Substitutions in a minibinder against an archaeal protein adenylyltransferase

Target, an archaeal protein adenylyltransferase or one domain of it: MSTLEDLDKSKIINLLKTNKDKLKKYYVKQIGIFGSFSRGESTSKSDIDLLIEFEDGKKDYDNYIEVIFFLEKILQRDVDVVTFEALSPYMKSKIIEETHFEKF

Starting minibinder, 89 residues: HKHKVLPYREVEAQYDDNVILRLVIDNGETYLYIKYLDDDGNVIAERKVKFGGALEFYLDEFDEAGDDDDAINEIILKMAIRAFEFINQ

A model of the two together, with the target as the first chain:
């Protein structure tokens, strides 16, 4: 049994759904999957690109760090977690167009 | 519309006898490198963590620091230490 062998978008979505109670405790409102996993272009070496939105008033550095480490734990893969405010304005519309969002 | 773009910068510091932290800001991306040392000072493990959105939480502080290298490095070191403390707890 290996969770690393064929990680794909659907497995990531299921892991996020299974852990929604914990993500809500970190004040996560929604998570988007973008990048190579969203486009079906991931490899065994790909990081998981995640776009995160916190509940209003709950976006801070501590909550952000905790979510990164939690997501690495449940997904068993390196993650690149960004907020909407951290997106480059030149890439923001492209990233949002390809993003699959899970809401909690 | 203005985004606060920080040029390339890295800060390395020994956190304790067994841990060295290095935080790198490169083209808006933030990376934390952690070296774990044995009691003889040999590197026995390394870890890399990517914080793609970390700068957003410190934009006001970086603006206040302006071009003051010491102030900028202090902010970066605080970011590295805080992130490591979550890993190490």
């Amino acid at each position: 049994m290996s969770t690393l062998e064929d990680l794909d978008k659907s497995k990531i979505i299921n892991l996020l759904k299974t852990n929604k109670d914990k993500l809500k405790k970190y004040y996560v409102k929604q998570i988007g999957i973008f990048g190579s996993f969203s486009r079906g272009e991931s490899t065994s070496k790909s990081d998981i690109d995640l776009l995160i939105e916190f509940e209003d008033g709950k976006k801070d550095y501590d909550n952000y760090i905790e979510v990164i480490f939690f997501l690495e734990k449940i997904l068993q893969r390196d993650v690149d977690v960004v907020t909407f405010e951290a997106l480059s304005p030149y890439m923001k519309s492209k990233i949002i167009e390809e993003t699959h969002f899970e809401k909690f | 519309h203005k985004h606060k773009v920080l040029p390339y910068r890295e800060v390395e510091a020994q956190y304790d006898d067994n841990v060295i932290l290095r935080l790198v800001i490169d083209n808006g991306e933030t990376y934390l490198y952690i070296k774990y040392l044995d009691d003889d000072g040999n590197v026995i493990a390394e870890r890399k963590v990517k914080f793609g959105g970390a700068l957003e939480f410190y934009l006001d502080e970086f603006d206040e620091a302006g071009d003051d290298d010491d102030a900028i490095n202090e902010i970066i070191l605080k970011m590295a230490i805080r992130a490591f403390e979550f890993i190490n707890q």

The site centred on a target helix that presented Y61, Y64, I65, I68 and F69 among the acidic residues D62, E66 and E72, with D80 on a nearby strand. The binder met it with strand 4, the following loop and helices 1 and 2. All structures and outcomes were computed rather than measured, each effect coming from a comparison of predicted interfaces.

The first step, H3R, changed a binder loop residue that had no steady contact with the target. The modelled interface was essentially unchanged. The arginine only grazed target A86, probably too lightly to matter, and was not kept.

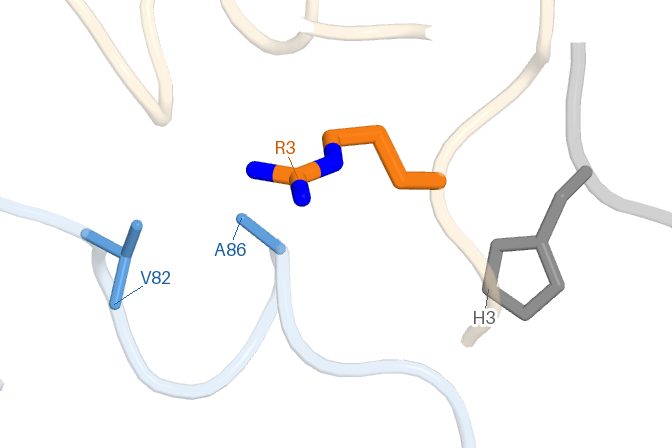
H3R near target V82 and A86, with the old binder laid onto the new pose, the old side chain gray, the new one orange and target residues blue. Only one of the repeated predictions is pictured each time, with dashes for its possible hydrogen bonds; the text counts only contacts that most of the models share.

R47L replaced a strand 4 arginine that formed a salt bridge with target E72. The modelled interface deteriorated sharply, and the binder could no longer be placed with confidence. Leaving E72 without its polar partner may have contributed.

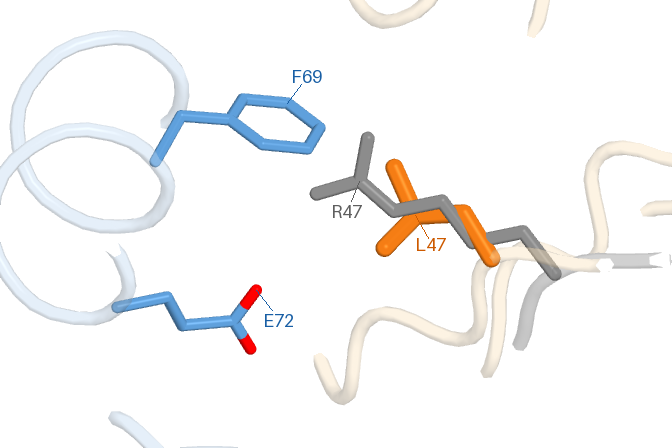
R47L with target F69 and E72.

In helix 2, F86L replaced a ring that lay against target D62, I65, E66 and F69. This was predicted to improve binding, and the variant became the best design so far. Leucine kept the contacts with D62, I65 and E66 but no longer reached F69, which suggested that a smaller, aliphatic side chain fitted more comfortably.

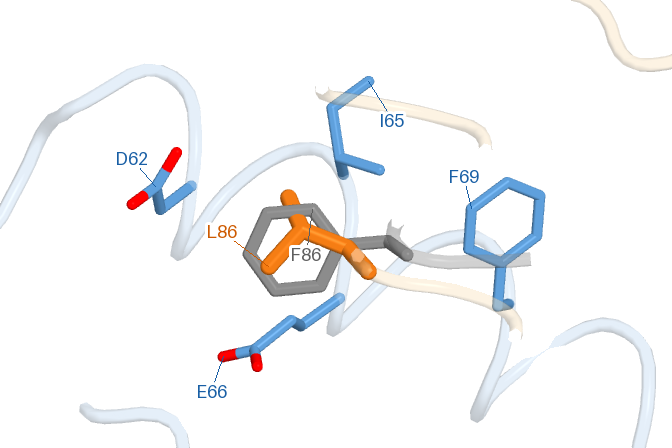
F86L with target D62, I65, E66 and F69.

Y58S changed a helix 1 tyrosine that rested on target Y61. Predicted binding was severely impaired, and no reliable pose emerged. Serine was probably too small and polar to cover the target's ring.

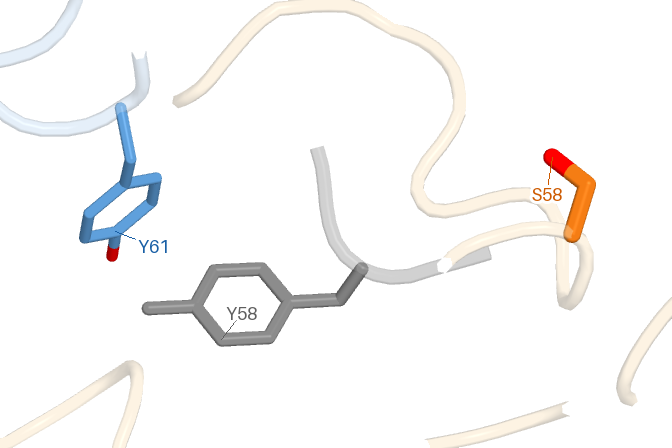
Y58S laid onto the earlier design's pose, with target Y61.

M79L altered a helix 2 methionine that touched target Y61 and shared a backbone hydrogen bond with it. The modelled interface deteriorated. Leucine retained both interactions, so the contacts did not explain the loss.

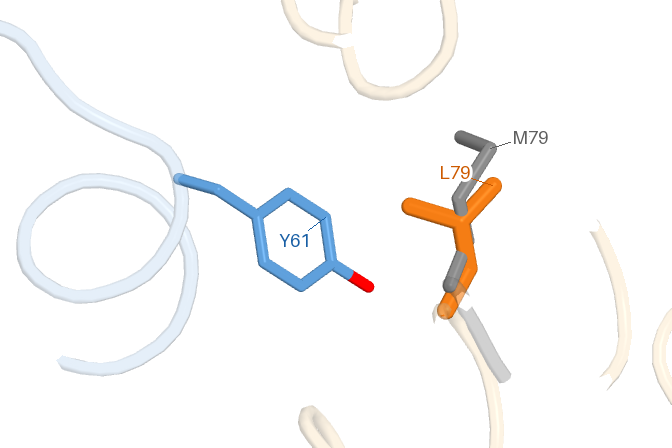
M79L with target Y61.

R47G removed the strand 4 arginine, which by now leaned on target F69 as well as pairing with E72. The substitution was predicted to impair binding. Glycine made no lasting contact, again consistent with a cost for leaving E72 unpaired. Why leucine had cost more, in a slightly different design, was unclear.

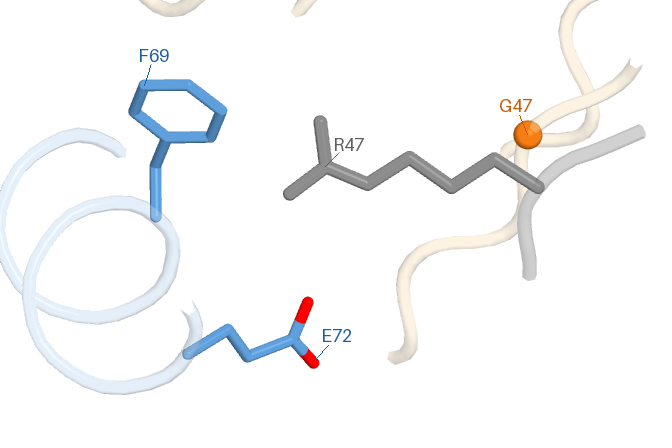
R47G with target F69 and E72.

G53Q added a side chain in helix 1, where glycine made a backbone hydrogen bond to target Y64. Predicted binding stayed about level, and glycine was retained. Glutamine preserved that bond, touched target Y64, T83 and A86, and hydrogen-bonded to T83. Meanwhile binder E56 lost its own bond to T83 and its proximity to the like-charged target E85, so gains and losses may have cancelled.

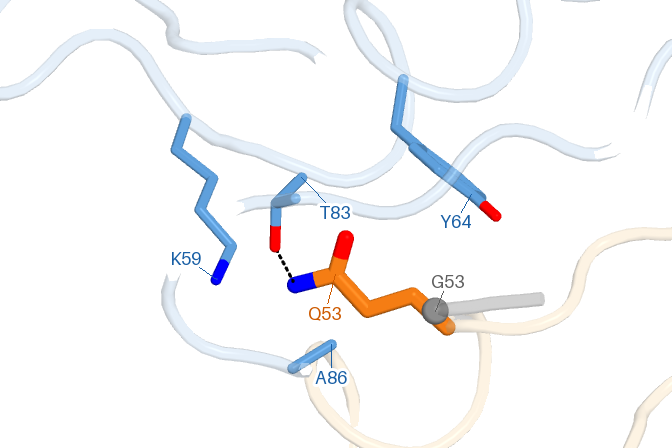
G53Q with target K59, Y64, T83 and A86.

A83T enlarged a helix 2 alanine that sat against target I65. With it, the modelled interface deteriorated. Threonine still met I65 and added a hydrogen bond to target Y61, but binder M79 lost its hold on Y61 and binder F51 came off target I68. The branched side chain seemed to disturb a close fit.

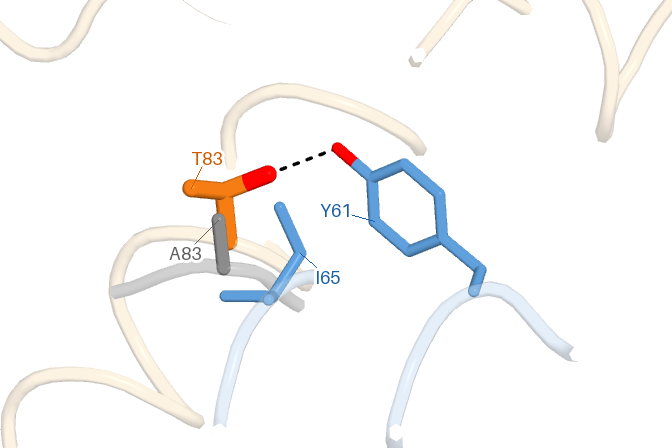
A83T with target Y61 and I65.

F51D replaced the loop phenylalanine that nestled among target I65, I68 and F69. It was predicted to impair binding greatly, leaving no trustworthy pose. The likely cause was the cost of burying a carboxylate against hydrophobic residues on an already acidic face.

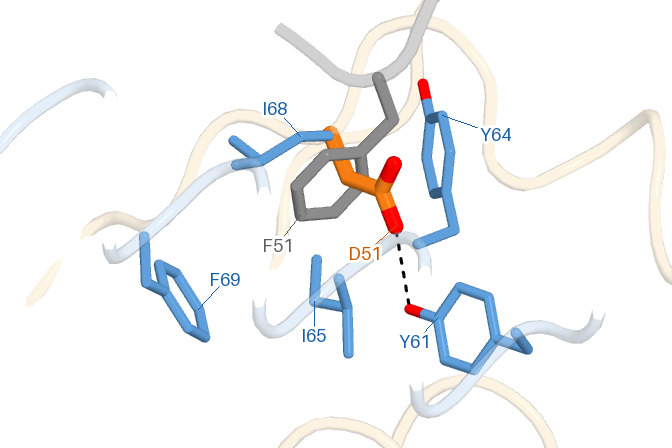
F51D with target Y61, Y64, I65, I68 and F69.

On strand 4, V49H changed a valine in contact with target F69. The modelled interface improved, and H49 joined L86 in the best design so far. Histidine stayed against F69 and hydrogen-bonded to target E72, while binder R47 gave up both residues. Position 49 was apparently better placed to serve the pair, making the earlier salt bridge dispensable.

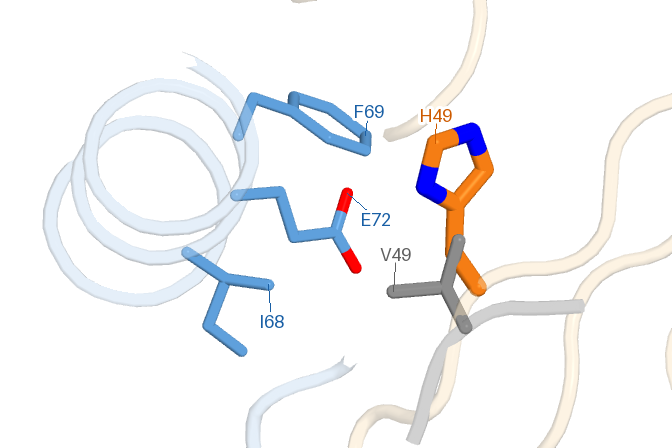
V49H with target I68, F69 and E72.

F51V shortened the loop residue that lay on target I65, I68 and F69. Predicted binding hardly moved, and phenylalanine stayed. Valine held I65 and I68 but not F69, while binder H49 and A54 gained contact with target E72 and Y61, respectively. Set beside F51D, this suggested that hydrophobic character mattered more here than the ring.

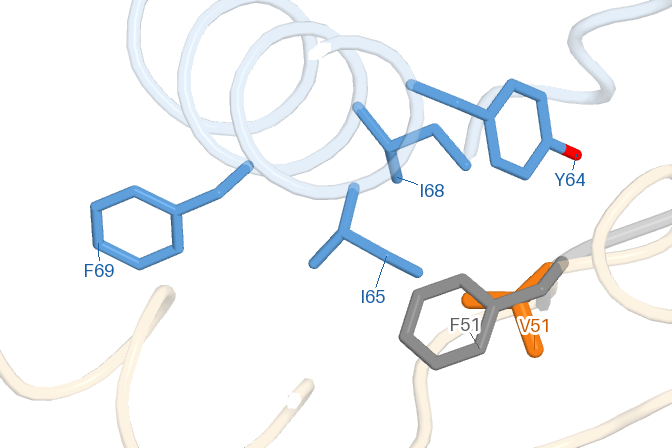
F51V with target Y64, I65, I68 and F69.

N73D introduced a charge at a helix 2 position with no persistent target contact. It made little difference to the modelled interface and was not carried forward. Aspartate also failed to engage the target, presumably lying too far away.

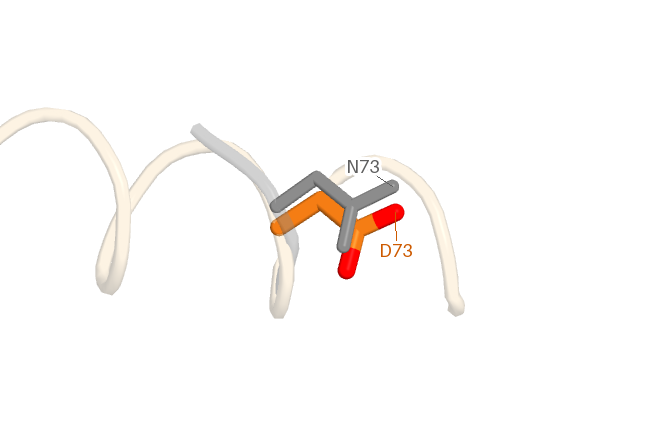
N73D, with no target residue close enough to be drawn.

K50H replaced a strand 4 lysine that lay against target D80 and formed a salt bridge with it. The modelled interface held steady, so lysine remained. Histidine touched D80 without the bridge, suggesting that this charge pair added little, as is common when water competes for both partners.

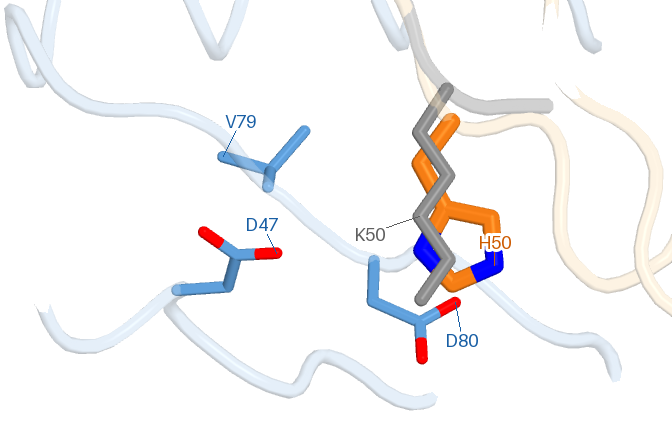
K50H with target D47, V79 and D80.

The next step combined G53M and I87L. The glycine had offered only its backbone hydrogen bond to target Y64, and the helix 2 isoleucine had touched target F69. Together the substitutions were predicted to improve binding, and both entered the best design so far. Methionine kept the backbone bond and spread over target Y64, V82 and A86, while leucine stayed on F69. Binder H49 settled against target E72, binder A83 left target I65, and binder E56 lost both its bond to target T83 and its closeness to target E85. Added hydrophobic burial was a plausible reason, but neither substitution was tested alone, so neither could take the credit.

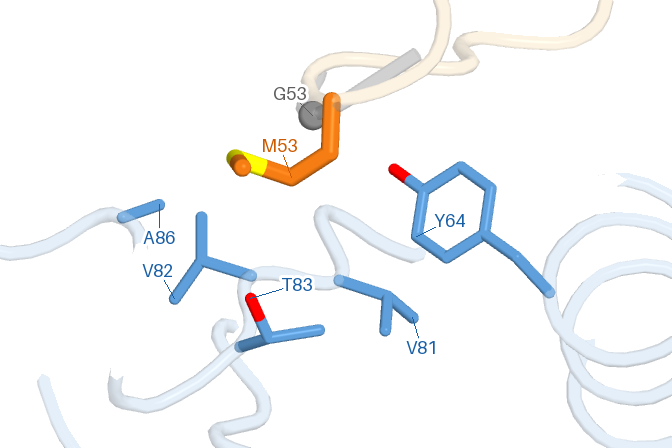
G53M with target Y64, V81, V82, T83 and A86.

Y58L and L86D were also made together, changing the tyrosine on target Y61 and the leucine on target D62, I65 and E66. The modelled interface deteriorated badly, with no dependable placement of the binder. Aspartate between acidic D62 and E66 was probably repelled, and leucine may have covered Y61 poorly, but their effects could not be separated.

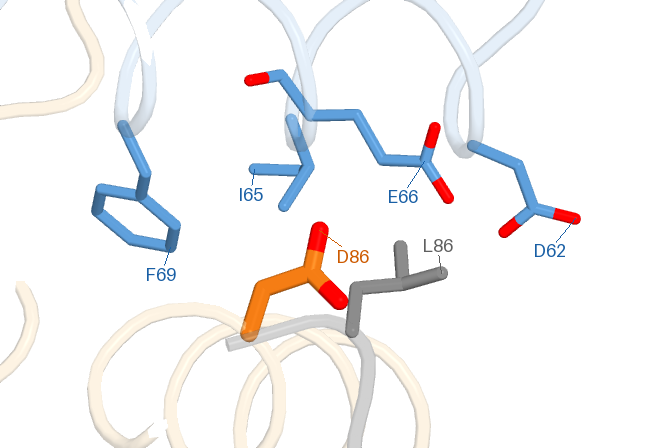
L86D with target D62, I65, E66 and F69.

L86H changed only the leucine lying against target D62, I65 and E66. This was predicted to impair binding, so leucine stayed. Histidine kept those contacts, hydrogen-bonded to D62 and E66 and reached target F69, and binder A83 returned to target I65. The new bonds may not have repaid the cost of burying polar groups, or a ring may have fitted less well here, as with phenylalanine.

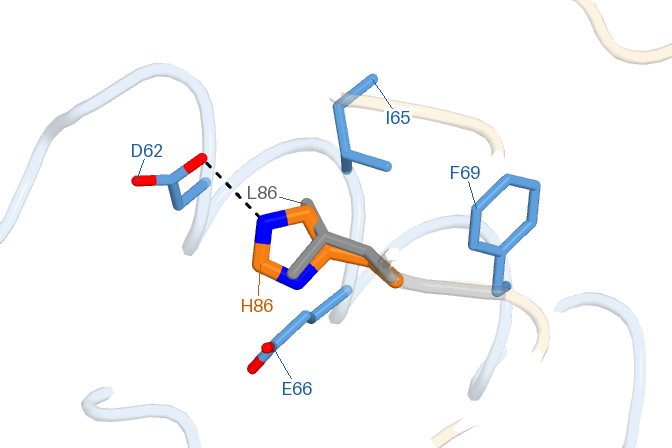
L86H with target D62, I65, E66 and F69.

The best design overall carried V49H, G53M, F86L and I87L. Its interface was modelled with confidence, and it was predicted to bind far better than the starting design.

Final sequence: HKHKVLPYREVEAQYDDNVILRLVIDNGETYLYIKYLDDDGNVIAERKHKFGMALEFYLDEFDEAGDDDDAINEIILKMAIRAFELLNQ

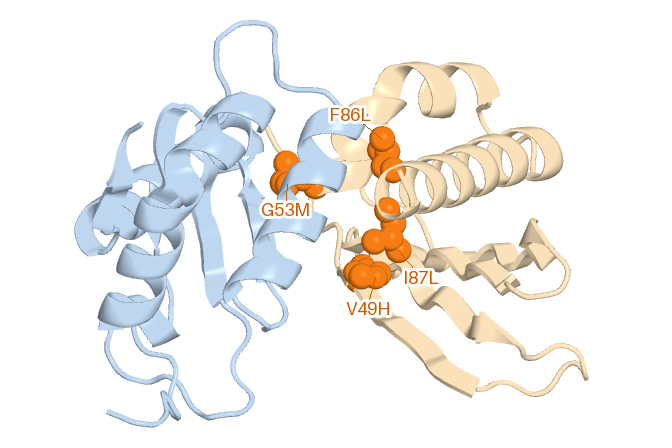
The whole final complex, with the target pale blue, the binder pale orange and the side chains that differ from the start as orange spheres.

The predictions favored a binder that covered the target helix's hydrophobic face with well-fitting nonpolar side chains. Around target Y61 and Y64, that meant binder F57, Y58 and M79, with tyrosine preferred to serine at 58 and methionine to leucine at 79, and backbone hydrogen bonds from positions 52 and 53. Position 51 needed a hydrophobic residue against target I65 and I68, with phenylalanine and valine about equal. Leucine did best at 86, alanine did better than threonine at 83, and M53 and L87 were favored as a pair.

At the acidic rim, the predictions favored a polar partner for target E72, best supplied by binder H49. Binder R82 and Q89 met target D62 and E66 but, like F57 and G52, were never varied, and the salt bridge from binder K50 to target D80 appeared optional. The changes to avoid were a negative charge at 51 and probably at 86, a small polar residue at 58, removing R47 while E72 had no other partner, and trading a snug nonpolar fit at 83 or 86 for extra hydrogen bonds.